Side-chain changes in a nanobody designed against a bacterial thioredoxin family protein

The target is a bacterial protein of the thioredoxin family, and the sequence used may be one domain of it. The site consists mostly of loops, together with part of a helix and a little strand surface.

Target sequence: MKVTIQYFEGCPHWRIADARLRSVLRDLSRNDVHVSLELIESPDHAARVGFHGSPTVLVDGRDPFATGAEPGGMTCRVYATEEGRQGAPTEAQLRTLFTDDKVRNPPN

Starting nanobody (VHH) sequence: DVQLVESGGGLVQAGGSLRVSCAASGRISFVIIMGWFRQAPGKEREFVAAISRVVGSTYYADSVKGRFTISRDSAKNTVYLQMNSLKPEDTAVYYCAARSTGELKGLYDPSEYDYWGQGTQVTVSS

Here is the predicted structure of the unmutated complex.
Amino acid sequence: MKVTIQYFEGCPHWRIADARLRSVLRDLSRNDVHVSLELIESPDHAARVGFHGSPTVLVDGRDPFATGAEPGGMTCRVYATEEGRQGAPTEAQLRTLFTDDKVRNPPN
Amino acid sequence: DVQLVESGGGLVQAGGSLRVSCAASGRISFVIIMGWFRQAPGKEREFVAAISRVVGSTYYADSVKGRFTISRDSAKNTVYLQMNSLKPEDTAVYYCAARSTGELKGLYDPSEYDYWGQGTQVTVSS
Repeated sequence: MKVTIQYFEGCPHWRIADARLRSVLRDLSRNDVHVSLELIESPDHAARVGFHGSPTVLVDGRDPFATGAEPGGMTCRVYATEEGRQGAPTEAQLRTLFTDDKVRNPPN
Repeated sequence: DVQLVESGGGLVQAGGSLRVSCAASGRISFVIIMGWFRQAPGKEREFVAAISRVVGSTYYADSVKGRFTISRDSAKNTVYLQMNSLKPEDTAVYYCAARSTGELKGLYDPSEYDYWGQGTQVTVSS
């Protein structure tokens, strides 16, 4: 599994996203997840990759937080969270992406 | 590689209540919106309700609004559909479904859902 944090230097909230993501993966013992950073260097670069704003968290190339309302481009992204609007996903939101089902009836 | 397993269906009298559940397992990062569709005999599969597993926002078909409540168990990747004030018209097979995107375009369209459960029968007697 690959996770990419896309960012641009004008929006420092990627540092918060990176720290939260690494804390979540450590807590869940997900050593199988490879995390990389992708610096978005220009508006043309942002357009080529369909950048949703800084930071964007891609899980295997998909943005799990996208709703279709993202303005895109070289912008600071706002996340709707259970704690209000933030510049990065919460640890609780990130946990939902990496927690396997631990309790269910026997596998069929 | 995503599995959805429904439970909790059954027979109930009109005016009664029933709760169905759906447990998701496998590649959980692909399970962003979970929802319920239903199919009565001779009819097309129709949207009932959905919830974002990540954000927690909820969505309802007009026909069930105020009677049904969708919720999630944040610890277990399980969603619930509480069905109150049941009517014979609610009789159907209820299918759990999931999509790998949080985009709301196509939310009501079964063809826009990537993963499906086997269904659970709900029968409301008059």

Numbering runs sequentially along each chain rather than following an antibody scheme. All structures and outcomes here are computed, and none has been confirmed by experiment.

In the starting complex, the binder's CDR1 lies against target R62, P64, L97, T99 and D100. CDR2 meets F65 and the helix residues Q93 and T96, CDR3 reaches the loop from A66 to G68, and framework N77 hydrogen bonds to the backbone of target T99. Each trial modifies the incumbent, the best design so far, and is compared with it.

Trial 1 makes the CDR1 change S29A. The serine's backbone hydrogen bonds to target R62 and to the backbone of L97. Predicted binding is about the same, and the starting design remains the incumbent. A29 rests against L97 without those bonds, and binder I28 loses contact with target T99. The new nonpolar contact may offset these losses.

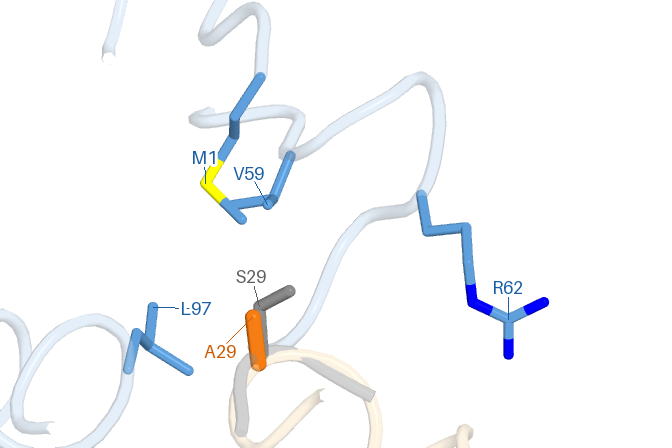
S29A near target M1, V59, R62 and L97, with the old side chain in gray, the new one in orange and target residues in blue. Throughout, dashed lines are the polar contacts of just the one model drawn; the discussion ignores those that don't recur across predictions.

Trial 2 tests V54T in CDR2, where the valine sits against target F65 and Q93. The variant is predicted to bind more weakly and is dropped. Its placement is too uncertain to assign contacts. Threonine is close to valine in shape but has a hydroxyl in place of a methyl, which probably suits the aromatic ring of F65 less well.

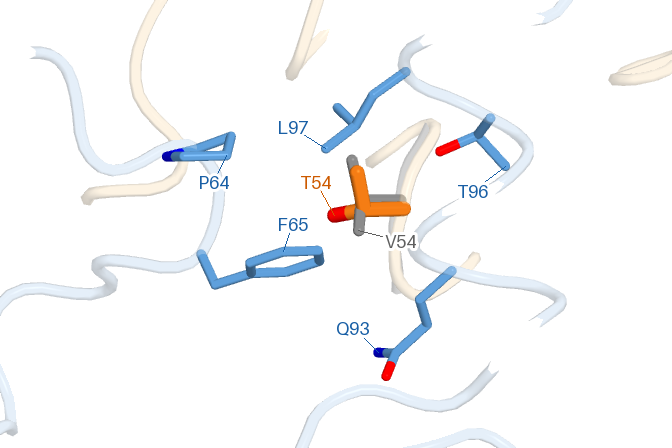
V54T with target P64, F65, Q93, T96 and L97.

In trial 3, F30N replaces a CDR1 phenylalanine that lies against target R62. Predicted binding is essentially unchanged, so the incumbent stays. N30 hydrogen bonds to the same arginine, suggesting that a polar contact can stand in for the ring.

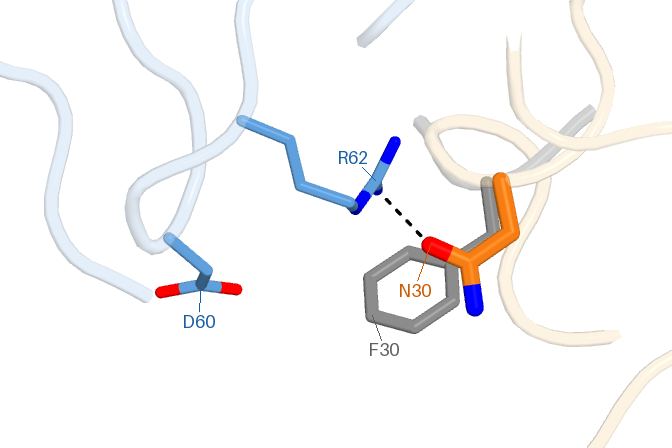
F30N beside target D60 and R62.

Trial 4 introduces S100I at a CDR3 position that only grazes target R62. This design is predicted to bind much more weakly and is discarded. No reliable pose emerges, but a branched, nonpolar side chain may fit poorly beside the charged arginine or may distort CDR3.

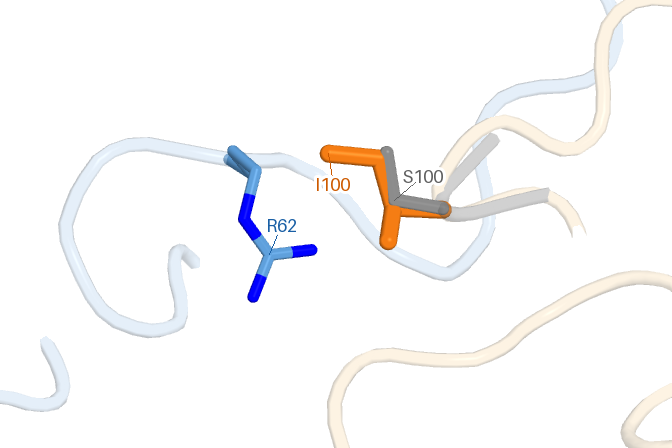
S100I near target R62, with the variant laid onto the earlier design's pose.

Trial 5 combines R27K, F30L and I32M in CDR1. R27 has marginal contact with target D60, F30 leans on R62, and I32 sits against P64. Much weaker binding is predicted, and none of the changes is kept. The complex is too uncertain to read, and although each change is fairly conservative, the loss cannot be traced to any one of them.

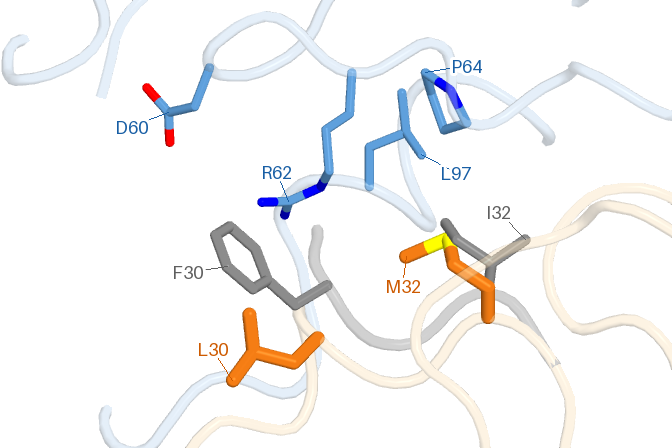
I32M and F30L with target D60, R62, P64 and L97.

Trial 6 makes E103M in CDR3. The glutamate shares a backbone hydrogen bond with target A66 and contacts T67 and G68. The variant is predicted to bind about as tightly as the incumbent, which stays in place. M103 lies along A66, T67 and G68 without the hydrogen bond. This uncharged stretch seems to accept a long, flexible side chain with or without a charge.

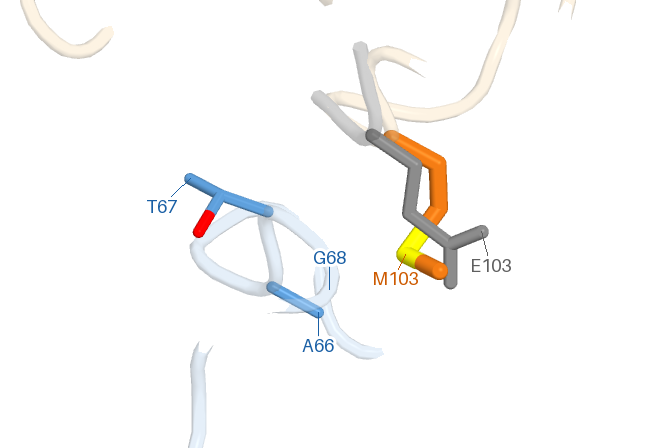
E103M alongside target A66, T67 and G68.

Trial 7 brings together G26S and F30V in CDR1 and L104V in CDR3. G26 brushes target D100, F30 contacts R62, and L104 lightly touches T67. The combination is predicted to bind more weakly and is set aside. It has no dependable pose. Losing the flexible glycine or adding branched valines could constrain the loops, but these effects are not separated.

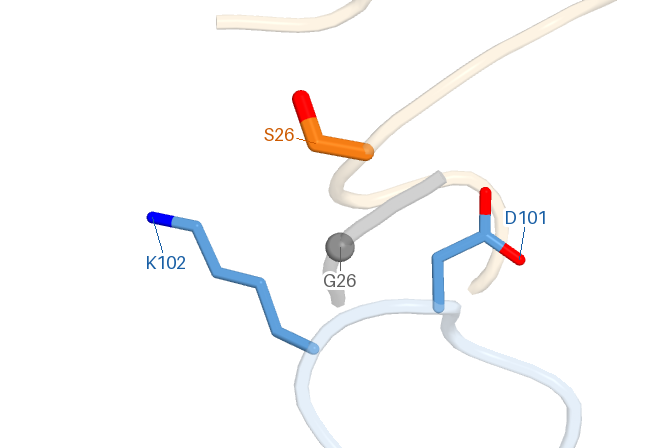
G26S near target D101 and K102.

Trial 8 applies S29T, F30H and R53Y. S29 bonds through its backbone to target R62 and L97, F30 rests on R62, and R53 in CDR2 both lies against T96 and hydrogen bonds to its backbone. Predicted binding is far weaker, and the incumbent holds. The new contacts are unresolved. Tyrosine may be unable to reproduce the arginine's bond to the helix, though either CDR1 change could also be responsible.

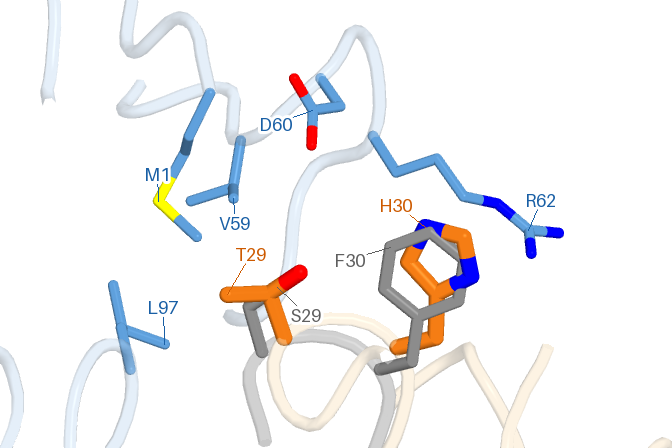
S29T and F30H with target M1, V59, D60, R62 and L97.

Trial 9 joins S29T to the CDR3 changes G102H and L104M. S29 has its bonds to target R62 and L97, while G102 skims A66 and T67, and L104 skims T67. The variant is predicted to bind more weakly and is not retained. Its position on the target is uncertain. The added bulk at 29 or 102 could cause crowding, but no single change is isolated.

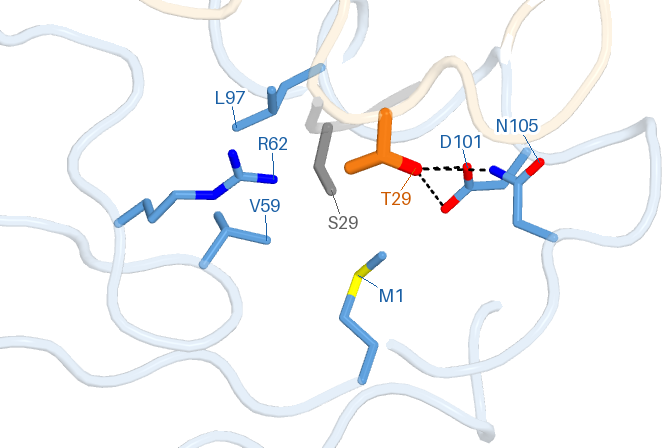
S29T with target M1, V59, R62, L97, D101 and N105.

Trial 10 makes G102R alone, replacing the glycine that lightly contacts target A66 and T67. The prediction is for much weaker binding, so the glycine stays. Again there is no trustworthy pose. Together with trial 9, this suggests that position 102 has little room for a large side chain, or that CDR3 needs a backbone shape that glycine allows.

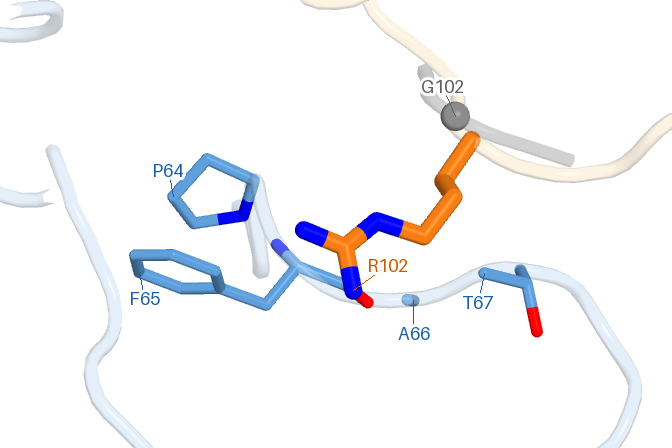
G102R with target P64, F65, A66 and T67, the variant overlaid on the earlier design's pose.

Trial 11 tests I28M in CDR1, where the isoleucine lies against target T99 and D100. The variant is predicted to bind more tightly and becomes the incumbent. M28 keeps the contact with D100, while framework N77 gains a further hydrogen bond to target T99. The unbranched methionine may let CDR1 and the adjacent framework settle better against this loop.

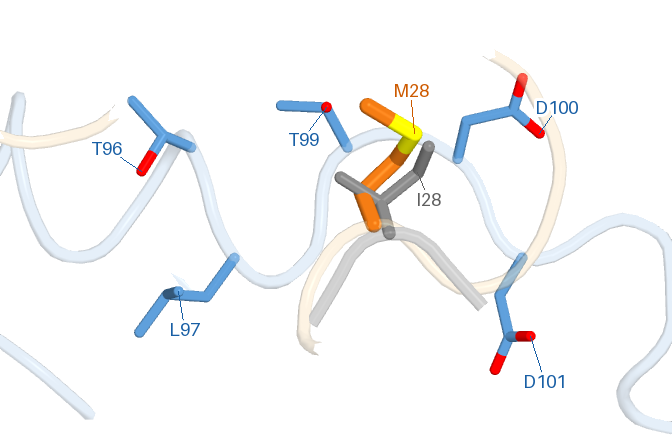
I28M with target T96, L97, T99, D100 and D101.

Trial 12 adds I32P to the I28M design, replacing the side chain that meets target P64. It is predicted to bind far more weakly and is dropped. Its contacts cannot be assigned. Proline is shorter than isoleucine and restricts the backbone, so it may both withdraw nonpolar surface from P64 and bend CDR1.

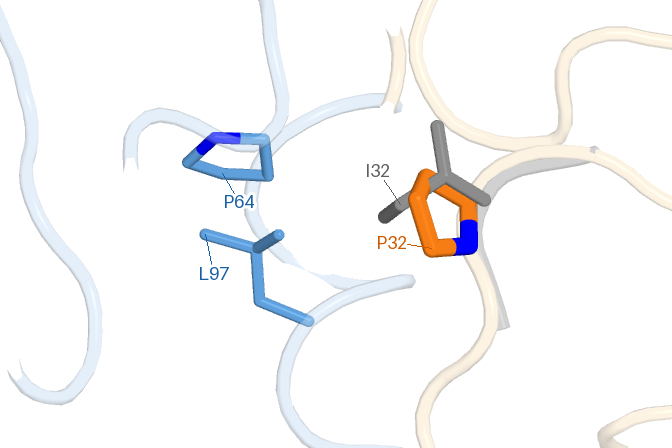
I32P near target P64 and L97.

Trial 13 makes S100Q, replacing the CDR3 serine at the edge of target R62. Tighter binding is predicted, and the new incumbent carries I28M and S100Q. Q100 itself still only grazes R62, and the contacts shift elsewhere. Binder S25 now rests on target D101, and binder R27 lies against M1 and forms a salt bridge with D60. Meanwhile V54 loses its packing against Q93, E103 leaves G68, and N77 loses its extra bond to T99. The benefit therefore looks indirect, perhaps a small repositioning of the binder. Set beside S100I, it suggests that a flexible polar side chain suits this position better than a branched nonpolar one.

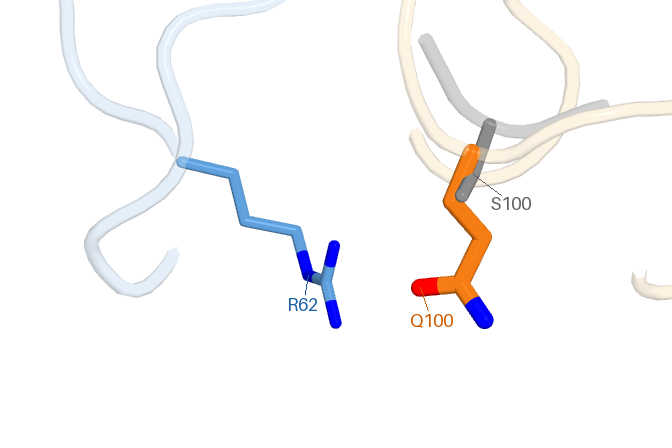
S100Q beside target R62.

Trial 14 tries I32F at the contact with target P64. The design is predicted to bind much more weakly, leaving the incumbent in place. No clear pose is available, but the rigid ring may be too large for the space. With the poor result for proline, this points to a close shape requirement that isoleucine meets.

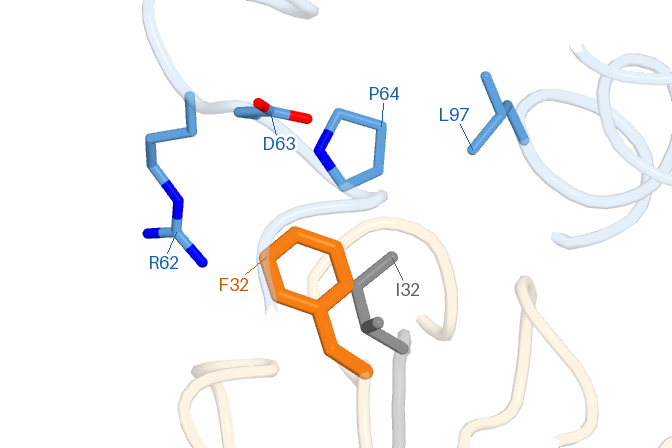
I32F with target R62, D63, P64 and L97.

Trial 15 combines R27M, R53Y and E103H. R27 contacts target M1 and pairs with D60, R53 holds T96, and E103 bonds to the backbone of A66 while touching T67. Far weaker binding is predicted, and the changes are discarded. The pose is unreliable. Methionine cannot form the salt bridge, and R53Y was also present in trial 8, so losing either arginine is a plausible cause, although E103H may contribute.

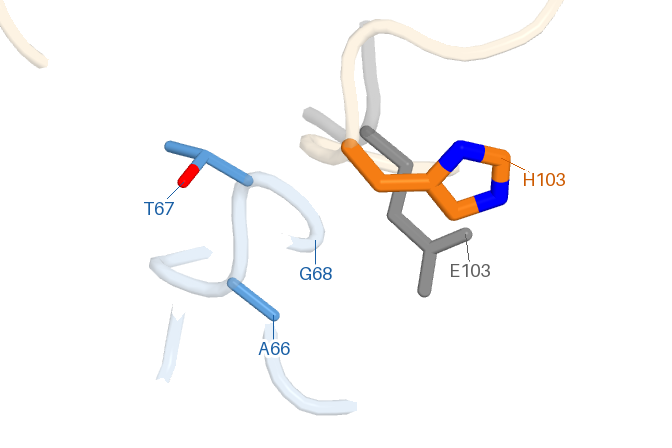
E103H with target A66, T67 and G68, the variant placed on the earlier design's pose.

Trial 16 makes F30S in CDR1 with S52H and V54P in CDR2. In the incumbent, neither F30 nor S52 has a consistent target contact, while V54 lies against F65 and L97 and hydrogen bonds through its backbone to Q93. The variant is predicted to bind more tightly and takes over as the incumbent. H52 hydrogen bonds to the backbone of target P64, P54 preserves the valine's contacts, and S30 has no consistent partner. N77 also regains its extra bond to T99. Histidine probably reaches farther than serine could, and proline may stiffen CDR2 while staying nonpolar beside F65, but the individual contributions are unknown.

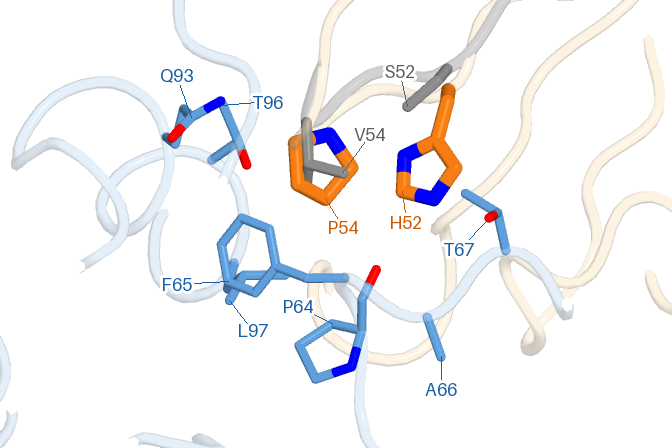
V54P and S52H with target P64, F65, A66, T67, Q93, T96 and L97.

The best design overall is that of trial 16, carrying I28M, F30S, S52H, V54P and S100Q. It is predicted to bind much more tightly than the starting design, with a confidently modelled interface.

Final sequence: DVQLVESGGGLVQAGGSLRVSCAASGRMSSVIIMGWFRQAPGKEREFVAAIHRPVGSTYYADSVKGRFTISRDSAKNTVYLQMNSLKPEDTAVYYCAARQTGELKGLYDPSEYDYWGQGTQVTVSS

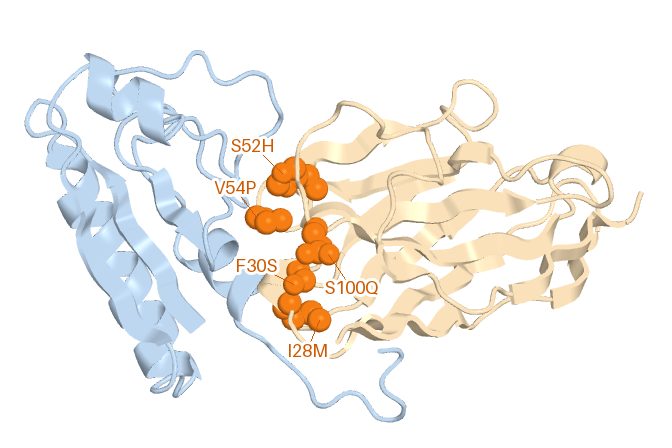
The whole final complex, with the target in pale blue, the binder in pale orange and side chains that differ from the start as orange spheres.

Against this target, the predictions favor a binder that pairs compact nonpolar contacts with hydrogen bonds to exposed backbone. In CDR1, they favor arginine at 27 opposite target D60, methionine at 28 along T99 and D100, serine or alanine at 29 beside L97, and isoleucine at 32 on P64. In CDR2, the best design has polar side chains that reach the target backbone, H52 to P64 and R53 to T96, and a small nonpolar residue at 54 against F65 and L97. Binder Q3, S25, G26 and N77 extend the interface along the target's tail from T99 to N105, while E103 and L104 meet T67. Glutamine is favored at 100, and there appears to be some latitude at 30 and 103.

The predictions disfavor proline or phenylalanine at 32, threonine at 54, isoleucine at 100 and arginine in place of G102. S29T, R53Y and replacements of R27 also warrant caution, though they appear only in combinations predicted to bind more weakly.